We started from a 64-residue helical minibinder, directed against a nitroreductase domain-containing protein. None of these binders was made or tested, so every structure and binding effect is a prediction.

Target: MDVSQAVAQRISTRAFKPDALSEADIREWLNQAQRAPSGGNTQPWRTIAVTGDAKDAVIRMAAPVLAANPKGQPTDRPIYPKDLWEPHEARRRKVGEMMYETLGIPREDRAARIAWFANNFRFFGAPVAAFIVIDERMGHGQWGHTGMYLQTLALLAEERGWGTCMQECWGMLRPALKDHFNLADNEMVWCAMAVGKPDPSHPVNMLRAERAPLEEIAELQGF

Starting binder: VDFPDENFSIYGAFQNPEGKDPILDMLIGAVYRAVLTRADEDLSDEQVIELGRQAAAELKEALN

Computed backbone of the complex, before any changes:
Amino acid sequence: MDVSQAVAQRISTRAFKPDALSEADIREWLNQAQRAPSGGNTQPWRTIAVTGDAKDAVIRMAAPVLAANPKGQPTDRPIYPKDLWEPHEARRRKVGEMMYETLGIPREDRAARIAWFANNFRFFGAPVAAFIVIDERMGHGQWGHTGMYLQTLALLAEERGWGTCMQECWGMLRPALKDHFNLADNEMVWCAMAVGKPDPSHPVNMLRAERAPLEEIAELQGF
Amino acid sequence: VDFPDENFSIYGAFQNPEGKDPILDMLIGAVYRAVLTRADEDLSDEQVIELGRQAAAELKEALN
Repeated sequence: MDVSQAVAQRISTRAFKPDALSEADIREWLNQAQRAPSGGNTQPWRTIAVTGDAKDAVIRMAAPVLAANPKGQPTDRPIYPKDLWEPHEARRRKVGEMMYETLGIPREDRAARIAWFANNFRFFGAPVAAFIVIDERMGHGQWGHTGMYLQTLALLAEERGWGTCMQECWGMLRPALKDHFNLADNEMVWCAMAVGKPDPSHPVNMLRAERAPLEEIAELQGF
Repeated sequence: VDFPDENFSIYGAFQNPEGKDPILDMLIGAVYRAVLTRADEDLSDEQVIELGRQAAAELKEALN
């Protein structure tokens, strides 16, 4: 698969086949993704991959924490800035409504929308979840480098016939995840990624998020 | 008992963690309990959605 094909077909996969992924394939995938660039080659990421009983244990841990913290555990790192502004707010609203349209869940069906959001914490049925851990002392540059690592993982997954879903929502449980994985004092879970063979027949995987016209995001000088 | 947010957005709920909407918080918590306590079960997406709807219906009855 060439790079352009992988970039074009990569989506946030939200429905997976139950087929297990082997330890050997996961090891090779993670080893290949280490080629992701970082400033000063600092490689600010490490991965905890869970499957089977270990994956189920994360879900069981999360259930009482989320039930007691419906808006997530206290954090100084919210998923979005307060009062997200234009054009970013309109883009987020549109992709959310497009997703719910594929699911047939109208806006007034609040319980169904909450249940679908809760499905994030079941990894959308993916057999494997990868938790990305970073040192809390890392700055905005290293966060950008970790994003490049996540995209490298996602593109390599496409070549393997896998789909992925990057999941910032696990930031709602950073204290509980730190305890669950027995992380070092300065470590935190940055985000997670669900990974598995996609279910291509599921309508939610037919969603193609829009992109802004080139003239809104690029200015060329000297051409 | 009607759930009070006519313009409900789950992302809006997460933007205002200090928000004082205890009925919405109870709904979210009830749905999380219904969906996530079955970690080792193979739930279809429709089963997940129906668990959420049932939890909401039970909460609505309990508040009446």

The binder's second helix lay across the target, reaching Ala63 to Pro70 on one side and Ile114 to Arg122 on the other. The following loop hydrogen-bonded through its backbone to target Arg122. The first helix met target Lys71, Tyr80 and Phe117, while the third reached Trp116 and His202. This was our initial reference, the best design so far, on which each variant was built.

## D25W + L36K

Binder Asp25 touched target Pro70 and formed a salt bridge with Lys71, while binder Leu36 nestled among target Ala63, Leu66, Phe121 and Arg122. Introducing D25W + L36K sharply decreased predicted affinity. No reliable pose emerged, so the lost salt bridge and a charge in a greasy site were only suspects.

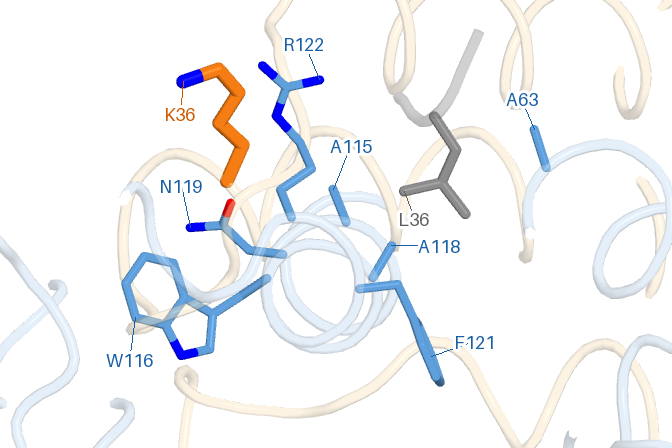
L36K on the earlier pose near target Ala63, Phe121 and Arg122, with the old side chain gray, the new orange and target residues blue. Throughout, dashed lines are the polar contacts of just the one model drawn; a bond that most other predictions lack is treated as absent in the text.

## A39D

Binder Ala39, in the loop after the second helix, rested against target Ile59 and Arg60. With A39D, what we saw was much looser predicted binding. The binder could not be placed with confidence. Perhaps aspartate was too large or polar beside Ile59, despite the nearby arginine.

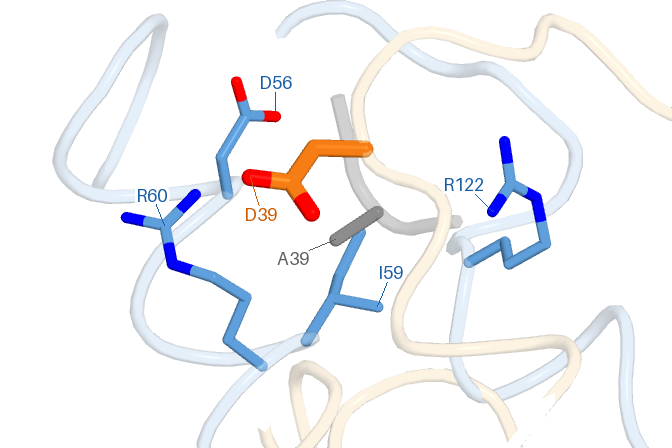
A39D on the earlier pose, with target Asp56, Ile59 and Arg60.

## L36D + I49W

Binder Leu36 sat by target Phe121, and Ile49, on the third helix, touched target Ile105 and Ala112. The binder bearing L36D + I49W was predicted to fall far below the reference. Its placement was uncertain; buried charge, excess bulk or both could have been responsible.

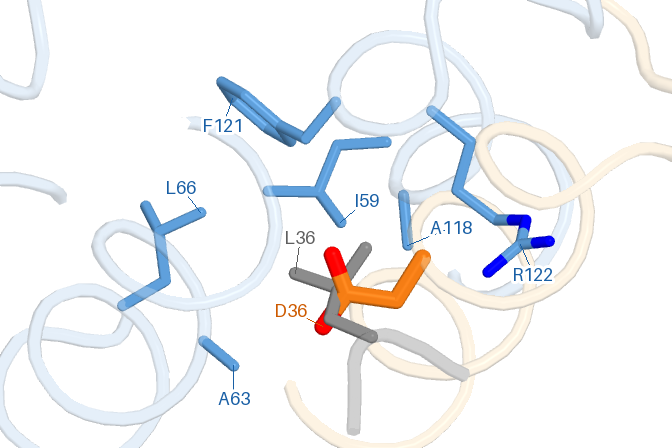
L36D on the earlier pose, with target Ala63, Leu66 and Phe121.

## E6D + V31W

Binder Glu6, in the opening loop, had no lasting contact, whereas Val31 on the second helix met target Ile114 and Ala115. Introducing E6D + V31W greatly reduced computed affinity. There was no dependable pose, although crowding by tryptophan seemed the likelier cause.

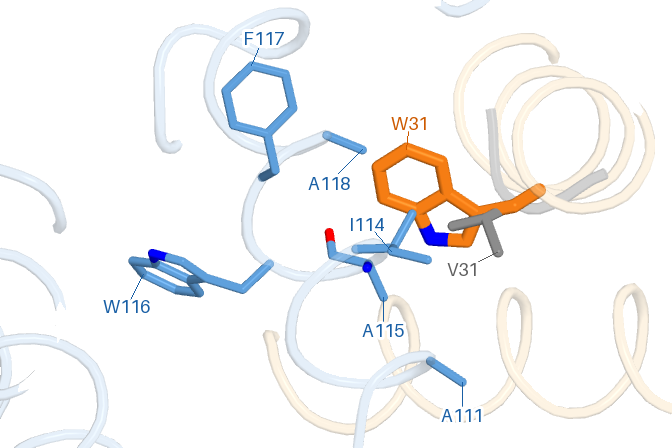
V31W beside target Ile114 and Ala115.

## F8M + V35G

Binder Phe8, in the opening loop, touched target Ile114. Val35, on the second helix, contacted target Ala115 and Ala118, and its backbone bonded to Arg122. With F8M + V35G, we saw far looser modelled binding.

Methionine found no stable partner, glycine only grazed Arg122, and the binder shifted, losing the backbone bonds from its Arg38 and Glu41 to that arginine. Lost hydrophobic packing and a more flexible helix may both have contributed.

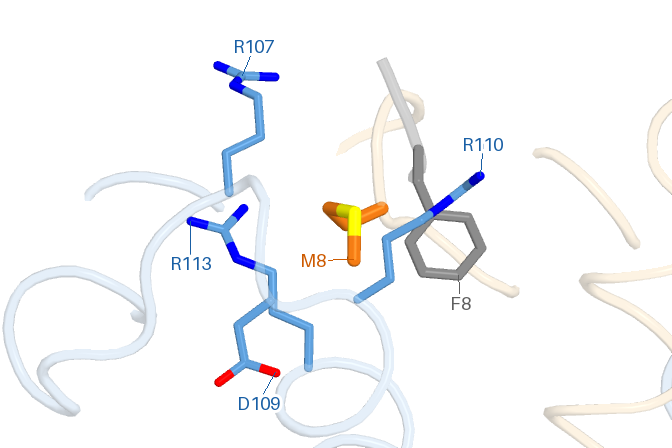
F8M near target Arg110 and Arg113, with the old binder overlaid on the new pose.

## E6G + L36E

This pair replaced the binder's unengaged Glu6 and its Leu36, which lay against target Leu66 and Phe121. The binder bearing E6G + L36E was predicted to underperform the reference by a wide margin. The pose moved, glycine skimmed target Arg107 and Arg110, and glutamate kept only Ala63. A carboxylate probably suited this hydrophobic patch poorly.

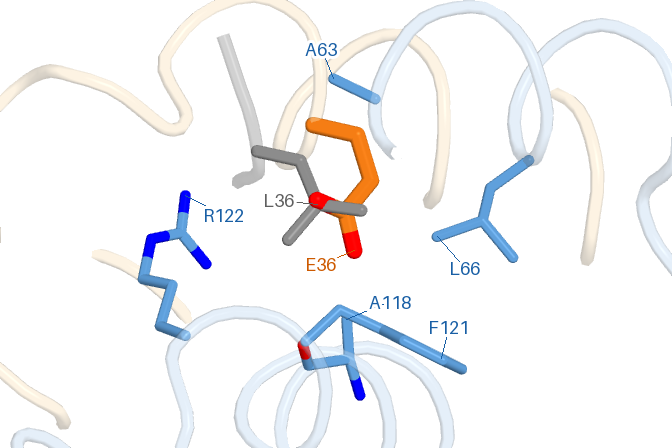
L36E with target Ala63, Leu66 and Phe121.

## F3Y

Binder Phe3, in the opening loop, made no persistent contact. Introducing F3Y left predicted affinity essentially unchanged. Tyrosine found no partner either, suggesting a peripheral position, though binder Ile10 lost touch with target Ile114.

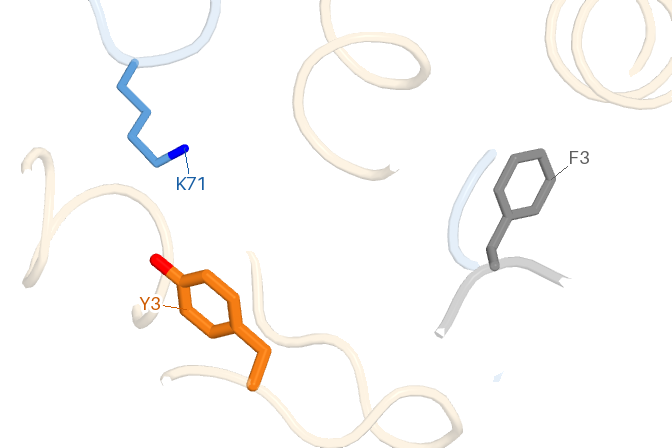
F3Y and target Lys71, with the old binder overlaid on the new pose.

## A13Y + I28V

Binder Ala13, on the first helix, just brushed target Lys71, while Ile28, on the second, touched target Pro70 and Ile114. When we introduced A13Y + I28V, we saw tighter predicted binding, and both substitutions entered the reference.

Tyrosine lay against target Pro70 and Lys71, and valine kept isoleucine's partners. Binder Asn16 and Tyr32 gained hydrogen bonds to that target loop, although binder Asp25 lost its salt bridge. Fuller coverage of the loop plausibly helped, but neither substitution was tried alone.

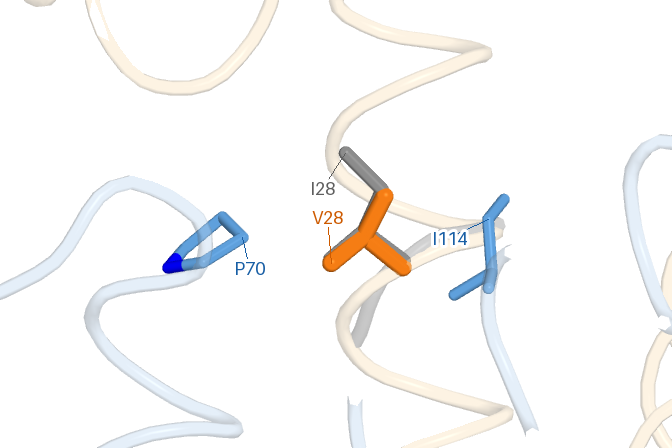
I28V with target Pro70 and Ile114.

## Y11E + R38H

Binder Tyr11, on the first helix, contacted target Tyr80 and Arg92, and the backbone of binder Arg38 bonded to target Arg122. The binder bearing Y11E + R38H was predicted to perform like the reference. Glutamate hardly reached target Gly96 and Tyr100, suggesting that the ring was dispensable. Histidine kept the backbone bond, though binder Val35 lost its own.

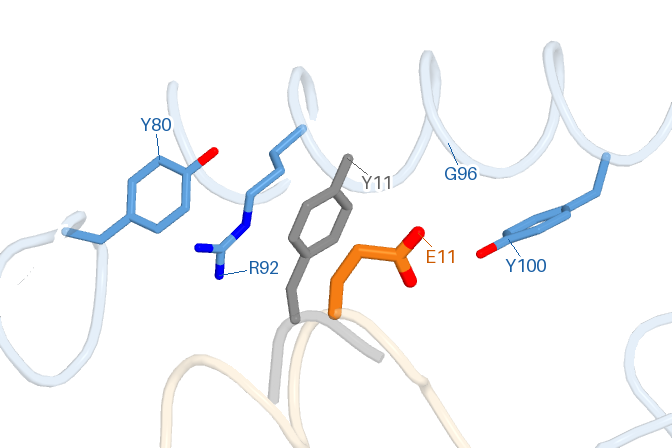
Y11E with target Tyr80, Arg92, Gly96 and Tyr100.

## L36F

Binder Leu36 now touched target Ile59, Ala63, Phe121 and Arg122. Introducing L36F decreased computed affinity. The ring gained target Leu66 and Ala118 but gave up Ile59 and Arg122, and contacts rearranged elsewhere. Apparently shape mattered here as well as hydrophobicity.

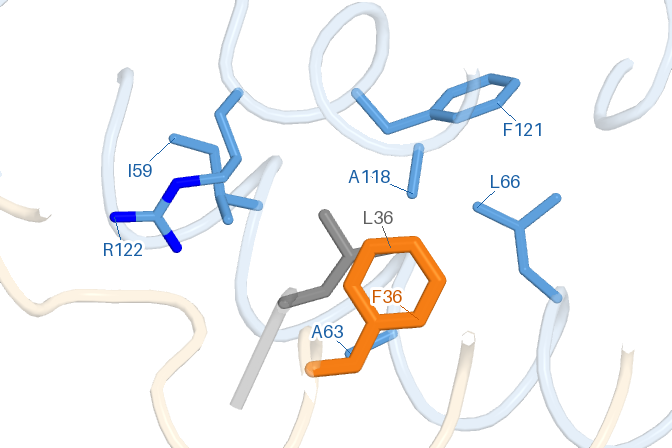
L36F among target Ile59, Ala63, Phe121 and Arg122.

## L24V + R38K

Binder Leu24, on the second helix, grazed target Arg110, and loop residue Arg38 offered its backbone to target Arg122. With L24V + R38K, modelled binding held steady. Valine made no lasting contact, and lysine preserved the bond, as one might expect of a backbone interaction.

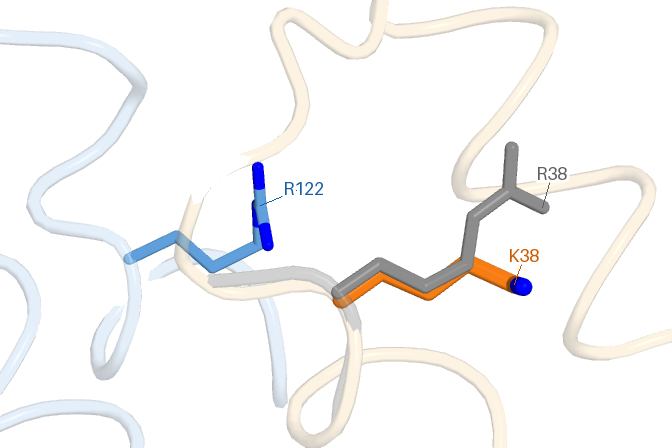
R38K beside target Arg122.

## D45S

Binder Asp45, on the third helix, lay against target Trp116 and His202, hydrogen-bonding to Asn119 and His202. The binder bearing D45S was predicted to outperform the reference, and replaced it. Serine kept the packing and the His202 bond but lost the Asn119 bond. The contacts alone did not explain the gain; a small neutral group may cost less to remove from water.

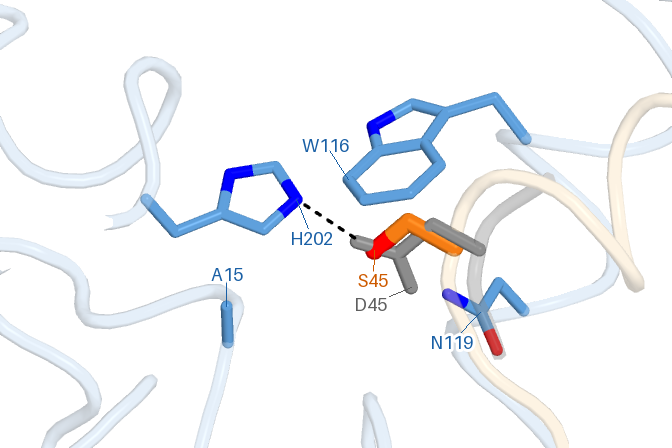
D45S with target Trp116, Asn119 and His202.

## V1I + Y32L

The binder's terminal Val1 had no regular partner. Its Tyr32, on the second helix, touched target Leu66, Pro70, Ala118 and Phe121, and bonded to the Pro70 backbone. Introducing V1I + Y32L left expected affinity about the same. Isoleucine stayed unengaged, and leucine retained only Leu66 and Ala118, which may have been the contacts that mattered.

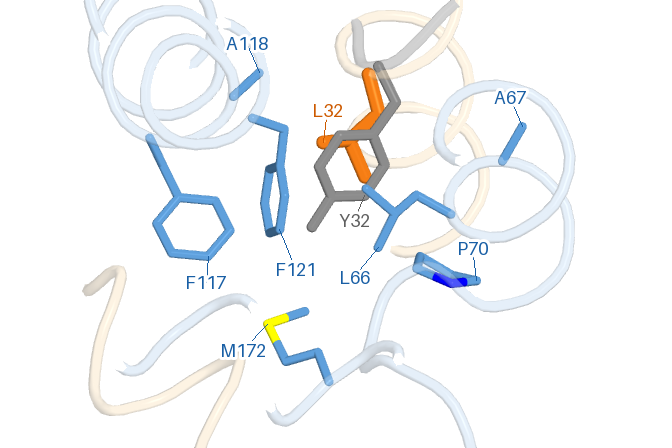
Y32L with target Leu66, Pro70, Ala118 and Phe121.

## R33L

Binder Arg33, on the second helix, leaned on target Ala67. With R33L, we saw much looser predicted binding. No trustworthy pose remained, and that modest contact did not explain so large a loss.

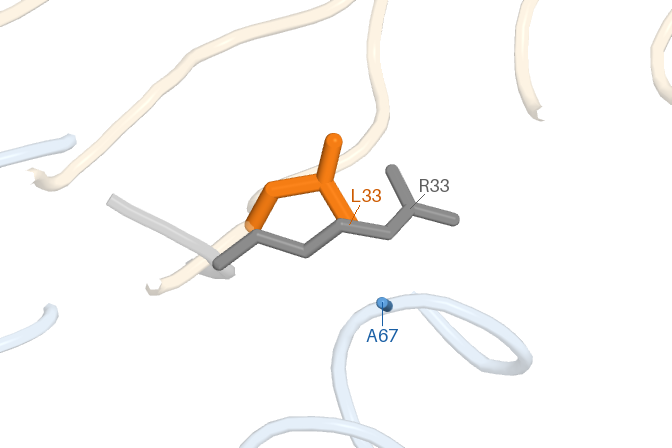
R33L beside target Ala67.

## G12D + F14V

On the binder's first helix, Gly12 had no stable contact, while Phe14 touched target Lys71, Phe117 and Met172. The binder bearing G12D + F14V outperformed the reference in predicted binding, and both substitutions were carried forward.

Aspartate formed a salt bridge with target Arg92, valine kept the ring's partners, and binder Asp5 gained contact with target Glu108 and Arg110. The new charge pair was a plausible contributor, though its effect was not isolated.

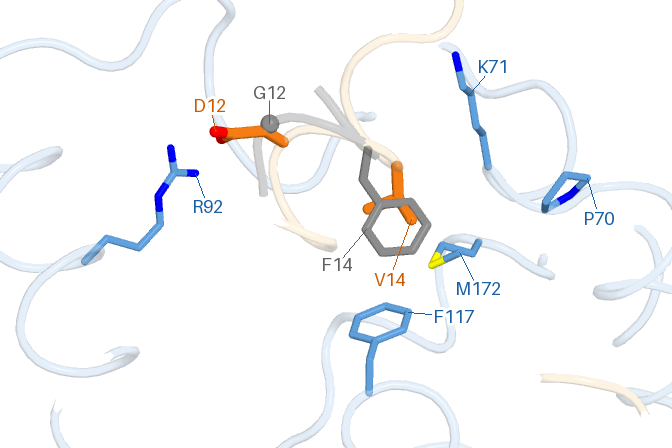
G12D and F14V with target Lys71, Arg92, Phe117 and Met172.

## V31I + L36E

Binder Val31 met target Ile114 and Ala115, and binder Leu36 met target Ile59, Ala63, Phe121 and Arg122. Introducing V31I + L36E decreased predicted affinity. Isoleucine added target Ala111, but glutamate again held only Ala63, making the loss of leucine the likelier cause.

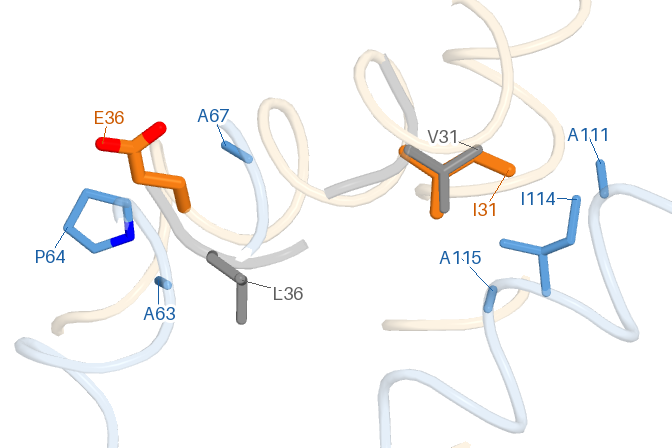
V31I and L36E near target Ala63, Ala111 and Ile114, with the old binder overlaid on the new pose.

## What the predictions favored

The best design carried G12D + A13Y + F14V + I28V + D45S. It was predicted to bind far better than the start, with a confidently modelled interface.

Final binder: VDFPDENFSIYDYVQNPEGKDPILDMLVGAVYRAVLTRADEDLSSEQVIELGRQAAAELKEALN

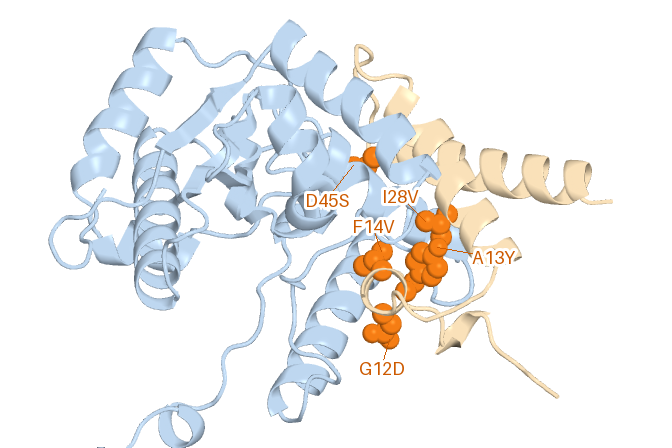
The final complex, with the target pale blue, the binder pale orange and side chains that differ from the start as orange spheres.

So what did this target want? The predictions favored a hydrophobic face on the binder's second helix, with compact valines at 28, 31 and 35, tyrosine or leucine at 32, and leucine at 36. They favored keeping Arg33 and Ala39, while position 38 tolerated histidine or lysine, each preserving the backbone bond to target Arg122.

Around that core, they favored a small, neutral, polar residue at binder position 45. In paired substitutions, they also favored an acid at 12 facing target Arg92, tyrosine at 13 over target Pro70 and Lys71, and valine at 14.

They argued against Phe36, Asp39 and Leu33 in the binder. Every variant with a charge at 36 also fell behind, as did those with tryptophan at 25, 31 or 49 or glycine at 35, although each of these carried a second substitution.